Swapping residues in a nanobody that faces a GFA family protein

The target was a GFA family protein from Pseudomonadota, possibly a single domain of a longer chain. The family is named after a glutathione-dependent formaldehyde-activating enzyme, and its members typically hold zinc through cysteines.

Target sequence: MALEGGCACGAIRYRLTADPTDASYCHCTTCRRSAGAPVQAFASVPREAFELLQGEPSRWRSSEQSERLFCGSCGTQLAMVAPDHPEIDFTLASLDQPEAVPPGFHIWTRSQIGWFEVKDDLPRHLRRSVDD

The binder was a nanobody, a single antibody domain that reaches its target mainly through three loops, CDR1, CDR2 and CDR3. Residues are numbered sequentially along each chain.

Starting nanobody: QVQLAESGGGLVQAGGSLRLSCAASGRTDIIYYMGWFRQAPGKERDFVAGILFKNDYKYYADSVKGRFTITRDNYKNTLYLQMDSLKPEDTAVYYCKGLWGSSSILDYEDVWGQGTLVTVSS

This is the structural model for those sequences.
């Protein structure tokens, strides 16, 4: 069965037509602030595998290379894209069944909030995994 | 840490074929994606085709679907682009690109080759 998800208000719905990869927690400052939360969690699918079923997300160009997709009505963060990157990152928390795609590692733990801890034995990277 | 070297470019008549190769060296075990891009004179660099190593998922630009085929060898160190039914508008410098890290746009590095020229004459 294909995985589906959407924003909190129901205005935006999507479907994943490929198996997600590289699910992770990102503790970076931009991820925390954009979500208003201590962490975000993402996984990737090929860009064409992120199929909008309903609605059109708003976009915020968060850097020269990336845009964050979110619901303009309720603010739910849904995905990120980059122009030269083959995959789209979608937020795990916006899935209807988030338990189906558990995170496999943490990135940017150097920016992790000190009062926020996640109990697991997953690999942790101070910055990106490529920096290790 | 990773180096890419393209070969196989040249001059070919319209309707002809070429096969481009991209040899990866160095820490090739960390590469999760390789792809081909091209840049015609005066144009921006455009995506052509790519392959995800984890599941062999292949991407093609609409302009090349059905004519170009991306493959890699069984040892996973060389990427190929078979280009059939070539047209003059395929004329460009073709670049090989590799990505490593994770598939996340927050967690990758890239490397580009030097490029190989393909000229398709009518």
């Amino acid at each position: 069965m294909a995985l589906e998800g959407g924003c909190a208000c129901g205005a935006i719905r999507y479907r994943l037509t490929a198996d997600p990869t590289d699910a992770s927690y990102c503790h970076c400052t931009t991820c925390r602030r954009s979500a208003g939360a201590p962490v975000q969690a993402f996984a990737s699918v090929p860009r064409e595998a992120f199929e909008l079923l309903q609605g059109e997300p708003s976009r915020w160009r968060s850097s020269e290379q990336s845009e964050r997709l979110f619901c303009g009505s309720c603010g739910t963060q849904l995905a990120m894209v980059a122009p030269d990157h083959p995959e789209i990152d979608f937020t795990l928390a916006s899935l209807d069944q988030p338990e189906a795609v558990p995170p496999g590692f943490h990135i940017w733990t150097r920016s992790q909030i000190g009062w926020f801890e996640v109990k697991d034995d997953l690999p942790r990277h101070l910055r990106r995994s490529v920096d290790d | 840490q990773v180096q890419l070297a393209e070969s196989g470019g040249g001059l070919v008549q319209a309707g002809g074929s070429l096969r481009l190769s991209c040899a990866a060296s160095g820490r090739t075990d960390i590469i999760y994606y390789m792809g081909w891009f091209r840049q015609a004179p005066g144009k921006e660099r455009d995506f052509v085709a790519g392959i995800l190593f984890k599941n062999d998922y292949k991407y093609y630009a609409d302009s090349v679907k059905g004519r170009f085929t991306i493959t890699r060898d069984n040892y996973k160190n060389t990427l190929y682009l078979q280009m059939d039914s070539l047209k003059p508008e395929d004329t460009a410098v073709y670049y090989c690109k590799g990505l490593w890290g994770s598939s996340s746009i927050l967690d990758y590095e890239d490397v580009w080759g030097q490029g190989t020229l393909v000229t398709v004459s009518s």

The structures and outcomes below all came from computer prediction, not from measurement, and real binding may differ.

The site on the target mixed greasy and charged surface. C26, F42, M80, V81 and I107 offered hydrophobic contact, while D22, E48, E87, D89, R128 and D131 brought charge. In the starting model, the binder's CDR3 covered most of this ground, with I105 and L106 against the greasy part and E109 paired with the target's R128. CDR2 lay near the target's P46, E48 and E87, and Y33 of CDR1 rested on P86. This design was the first reference.

The first candidate carried I105P, in the middle of CDR3. It ranked worse, and the reference stayed. I105 had sat against the target's M80, V81, A82, H85 and D89, with its backbone hydrogen-bonded to D89. With proline, the model settled on no believable placement, so there were no new contacts to read. Proline stiffens a chain, which may have disturbed the loop.

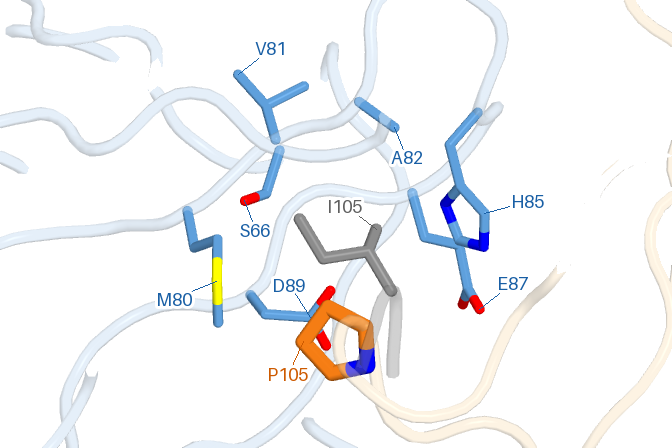
Close-up of I105P, with the old side chain gray, the new one orange and target residues including M80, V81, A82, H85 and D89 blue. Only one of the repeated predictions is pictured each time, with dashes for its possible hydrogen bonds; the text counts only contacts that most of the models share.

Next came L106V, one position along CDR3. This candidate also ranked worse and was set aside. L106 had filled a greasy patch made by the target's C26, F42 and M80. Valine is hydrophobic too, but smaller, and may have filled that patch less well; the model gave no trustworthy pose to confirm this.

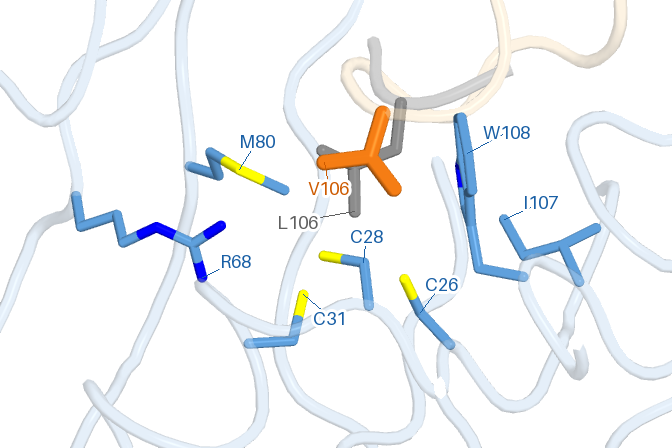
Close-up of L106V, with target residues including C26, M80 and I107.

The third candidate carried N55R, in CDR2. The modelled interaction got stronger, and N55R was carried forward into a new reference. N55 had made no steady contact with the target. R55 formed a salt bridge with E87, hydrogen-bonded to T21 and to the backbone of D19 and S44, and lay against P46. Nearby, the binder's Y57 lost its contacts with E48. The likely gain was a long, positive side chain reaching an acidic residue that asparagine had left unused.

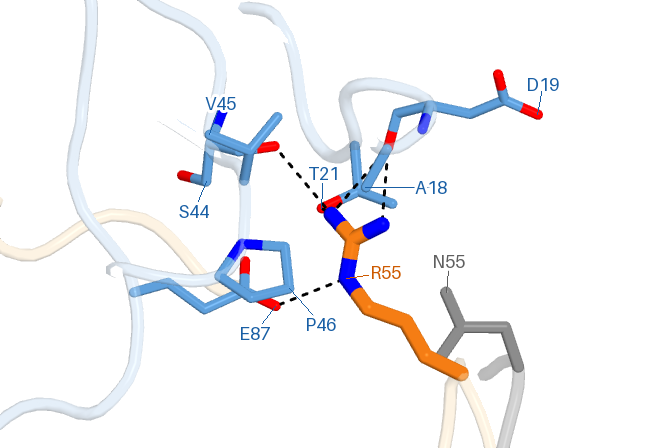
Close-up of N55R, with target residues including D19, T21, S44, P46 and E87.

I105P was then tried again, now alongside R55. It ranked far worse, so the reference was kept. I105 still held its place against M80, V81, A82 and H85, with the backbone hydrogen bond to D89, and the proline version again left the model without a dependable pose. The new arginine evidently did not make up for the change in CDR3.

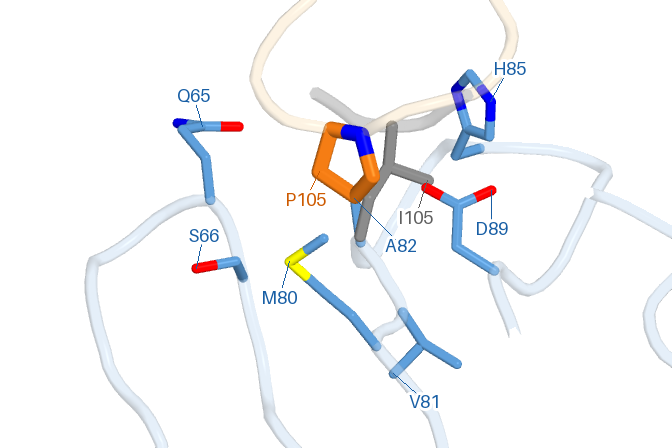
Close-up of I105P beside R55, with target residues including M80, V81, A82, H85 and D89.

G101V, also in CDR3, followed. This candidate ranked far worse and was dropped. G101 had made only slight contact with the target's V130, so lost contact explains little. Glycine is the smallest and most flexible residue, and valine's bulk may have forced the loop out of shape; the prediction for the variant was too uncertain to show how.

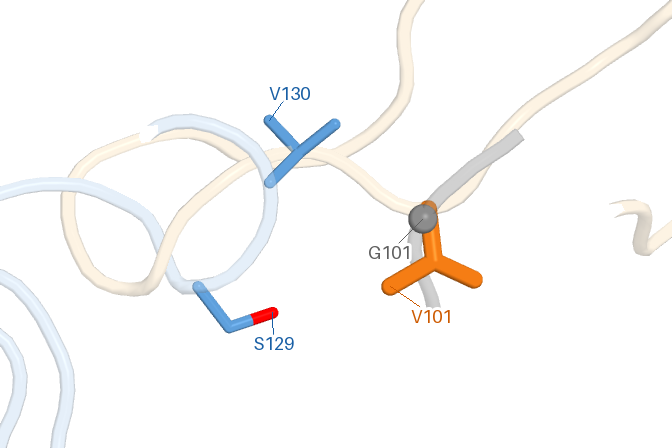
Close-up of G101V, the variant laid onto the earlier design's pose, with target residues S129 and V130.

I105H put a polar, aromatic ring where isoleucine had been. The modelled interaction became far weaker, and the reference did not change. Isoleucine's neighbors on the target, M80, V81 and A82, are mostly hydrophobic, and histidine is probably too polar to suit them. No firm placement emerged for H105.

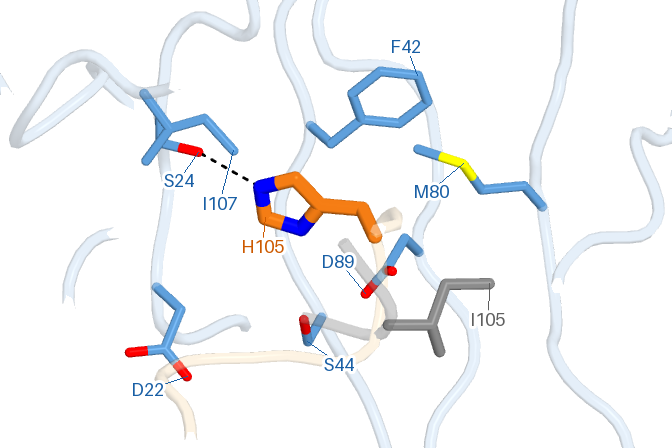
Close-up of I105H, with target residues including F42, S44, M80 and D89.

S102P changed a CDR3 residue next to G101. It ranked far worse and went no further. S102 had rested against the target's D22, beside S103 with its many hydrogen bonds. Proline may have restricted the backbone here, although the model reached no clear pose from which to judge.

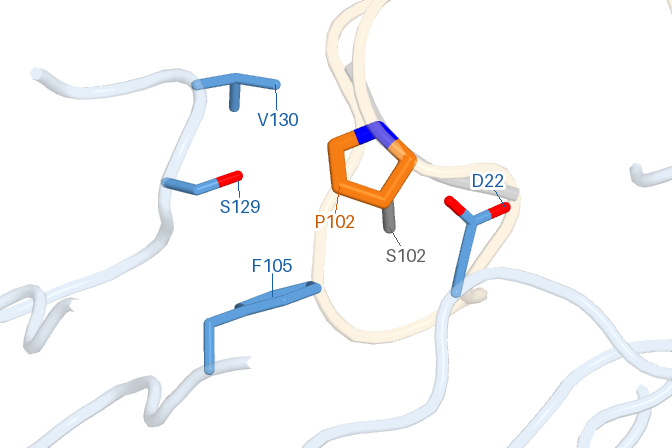
Close-up of S102P, with target residues D22, F105, S129 and V130.

W100Y exchanged one large aromatic residue of CDR3 for another. The candidate ranked better and became the reference, now holding N55R and W100Y. Both W100 and Y100 packed against the target's V130, so that contact does not explain the gain. Elsewhere, the binder's R27 picked up a hydrogen bond to the backbone of D132, while Y57 lost its contact with P46 and Y59 its packing on E48. The contacts leave the cause open.

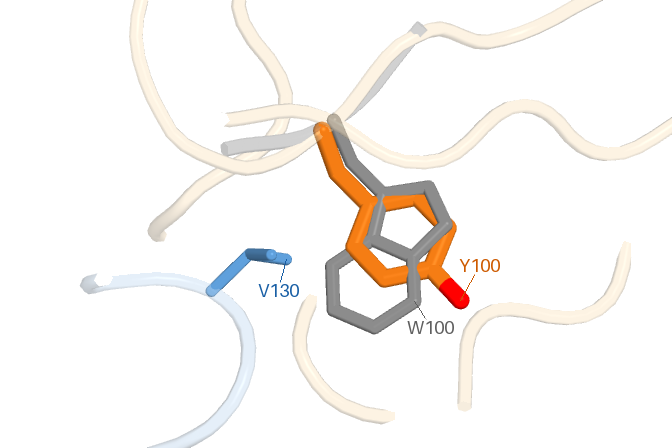
Close-up of W100Y, with target residue V130.

I105P came up once more, this time with both R55 and Y100 in place. It ranked far worse, and the reference held. The isoleucine contacts at stake were the same: M80, V81, A82, H85 and the backbone bond to D89. Once again the model could not place the proline version with any assurance, so the details of the failure stay hidden.

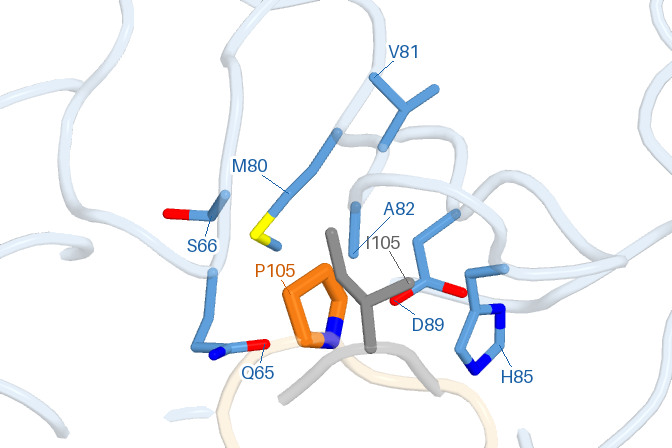
Close-up of I105P beside R55 and Y100, with target residues including M80, V81, A82, H85 and D89.

Y57L, in CDR2, replaced a polar aromatic side chain with a plain greasy one. The modelled interaction got stronger, and the reference now held N55R, W100Y and Y57L. Y57 had only grazed the target's E48, and L57 did little more, brushing P46 and E48. The clearer change was next door, where the binder's Y59 gained a hydrogen bond to E48 and packed on it. The smaller leucine may have left Y59 more room.

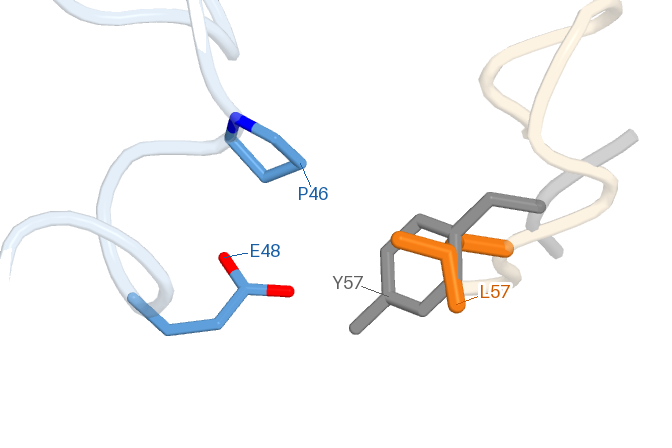
Close-up of Y57L, with target residues P46 and E48.

I105P was tested on this newer reference as well. It ranked far worse and was not kept. Here the model did place the proline, but somewhere else: P105 lay against C26, C28, I107, W108 and R128, its backbone hydrogen-bonded to R128. The isoleucine contacts with M80, V81, A82 and H85 were gone, and so was the backbone bond to D89. The binder's S103 also lost hydrogen bonds to S44 and H85. New contacts evidently did not repay the old ones.

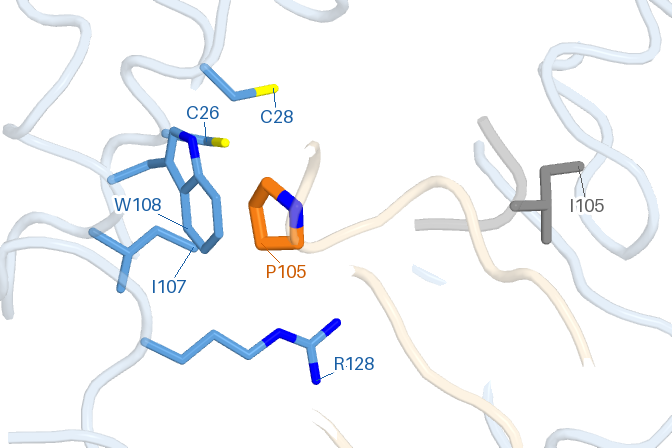
Close-up of I105P, the old binder laid onto the new pose, with target residues C26, C28, I107, W108 and R128.

E109G removed a charged side chain near the end of CDR3. This candidate ranked worse, leaving the reference as it was. E109 had formed a salt bridge with the target's R128 and packed on V130, though its negative charge also lay near D131. G109 only grazed R128 and V130. S103 gained contacts with E87 but lost hydrogen bonds to S44 and H85. Loss of the charge pair probably outweighed any relief from D131.

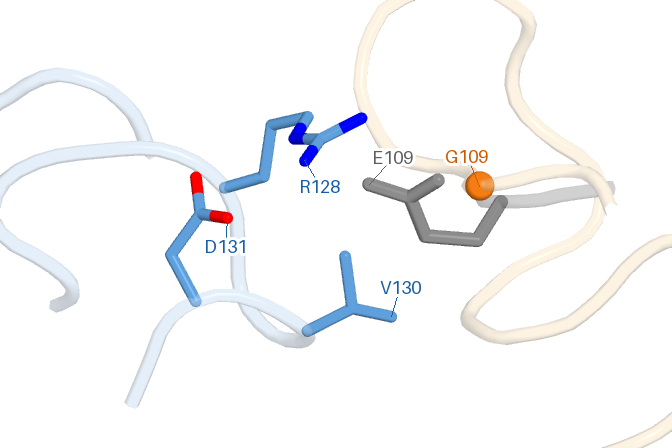
Close-up of E109G, with target residues R128, V130 and D131.

L99M traded one flexible hydrophobic side chain in CDR3 for another. The two designs ranked about level, so the reference was retained. L99 had packed on the target's P86; M99 did the same and also touched H85. S103 gained a hydrogen bond to E87 and lost its backbone bond to H85. Similar greasy character probably explains the near tie.

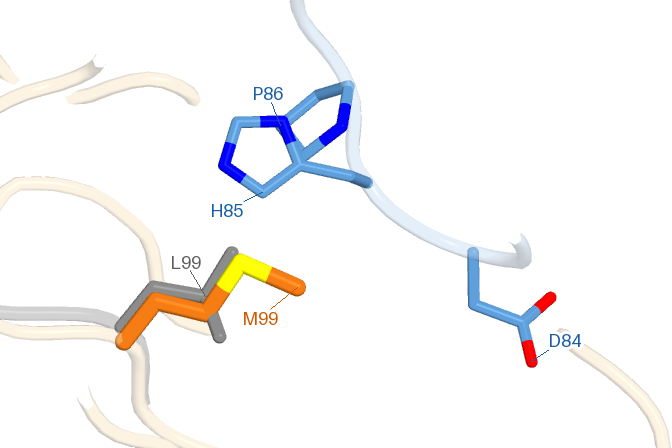
Close-up of L99M, with target residues D84, H85 and P86.

D107E kept the negative charge in CDR3 but lengthened the side chain. It ranked worse and was passed over. D107 had packed on I107 and S129 and hydrogen-bonded to S129 and to the backbone of S129 and V130. E107 kept much of this and added contacts with R128, but lost the bond to V130. Y100 also came away from V130, and R55 lost its bond to T21. The extra length may have disturbed a close fit.

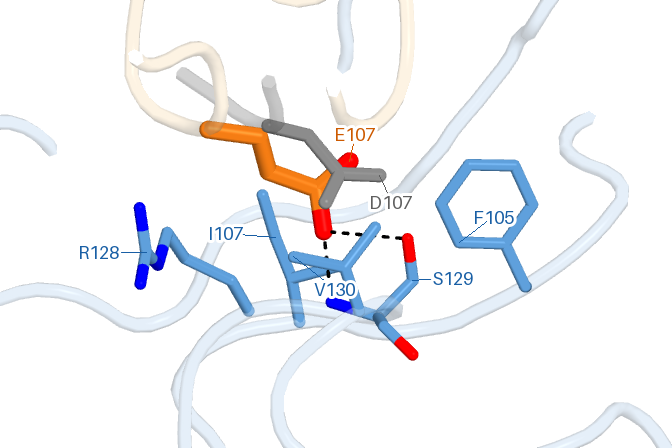
Close-up of D107E, with target residues F105, I107, R128, S129 and V130.

I105F tested a larger hydrophobic residue at the position where proline and histidine had been tried. The modelled interaction became far weaker, and the reference stood. F105 still packed on M80, V81, A82 and D89, and added S66, but it lost H85 and the backbone hydrogen bond to D89. Greasiness alone was evidently not enough; the ring may have been too bulky.

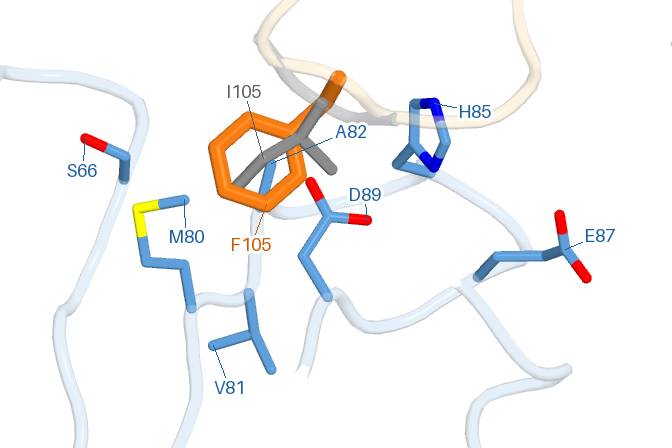
Close-up of I105F, with target residues including S66, M80, V81, A82, H85 and D89.

Y32L, in CDR1, took away a polar aromatic side chain. The candidate ranked far worse and was rejected. Y32 had packed on the target's H85 and hydrogen-bonded to it, whereas L32 made no steady contact. S103 also lost its side-chain hydrogen bond to S44. Leucine cannot form a side-chain hydrogen bond, which probably accounts for part of the loss.

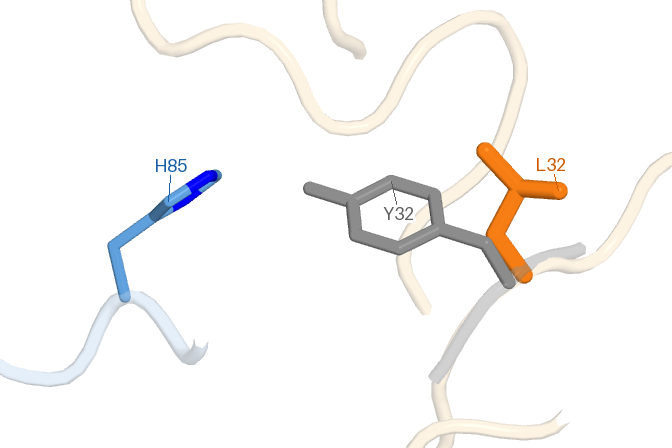
Close-up of Y32L, with target residue H85.

The best design overall was therefore the reference with N55R, W100Y and Y57L. It was predicted to rank far better than the start, with moderate confidence in its modelled interface.

Final nanobody: QVQLAESGGGLVQAGGSLRLSCAASGRTDIIYYMGWFRQAPGKERDFVAGILFKRDLKYYADSVKGRFTITRDNYKNTLYLQMDSLKPEDTAVYYCKGLYGSSSILDYEDVWGQGTLVTVSS

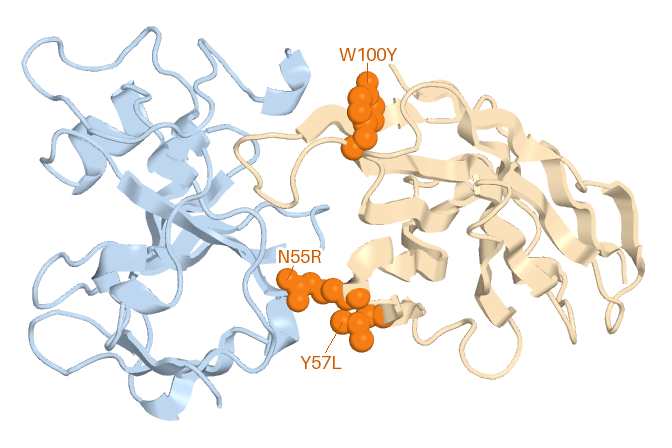
The whole final complex, with the target pale blue, the binder pale orange and the side chains that differ from the start shown as orange spheres.

For this target, the predictions favor a CDR3 that keeps isoleucine at 105, against M80, V81, A82 and H85; proline, histidine and phenylalanine all fared worse there. They favor leucine over valine at 106, facing C26, F42 and M80, and either leucine or methionine at 99, near P86. Acidic side chains suit the far end of the loop: aspartate rather than the longer glutamate at 107, by S129, and glutamate rather than glycine at 109, by R128. Glycine at 101 and serine at 102 are best left alone, since valine and proline there ranked far worse.

In CDR1, tyrosine at 32 is favored for its contact with H85. In CDR2, arginine at 55 suits the acidic E87 and the polar groups around it. Leucine at 57 and tyrosine at 100 also ranked better than what they replaced, but the reasons are less certain, and each was tested only on top of the earlier gains. S103, with its hydrogen bonds to T21, D22 and S44, looks important from its contacts but was never swapped, so its value remains an inference.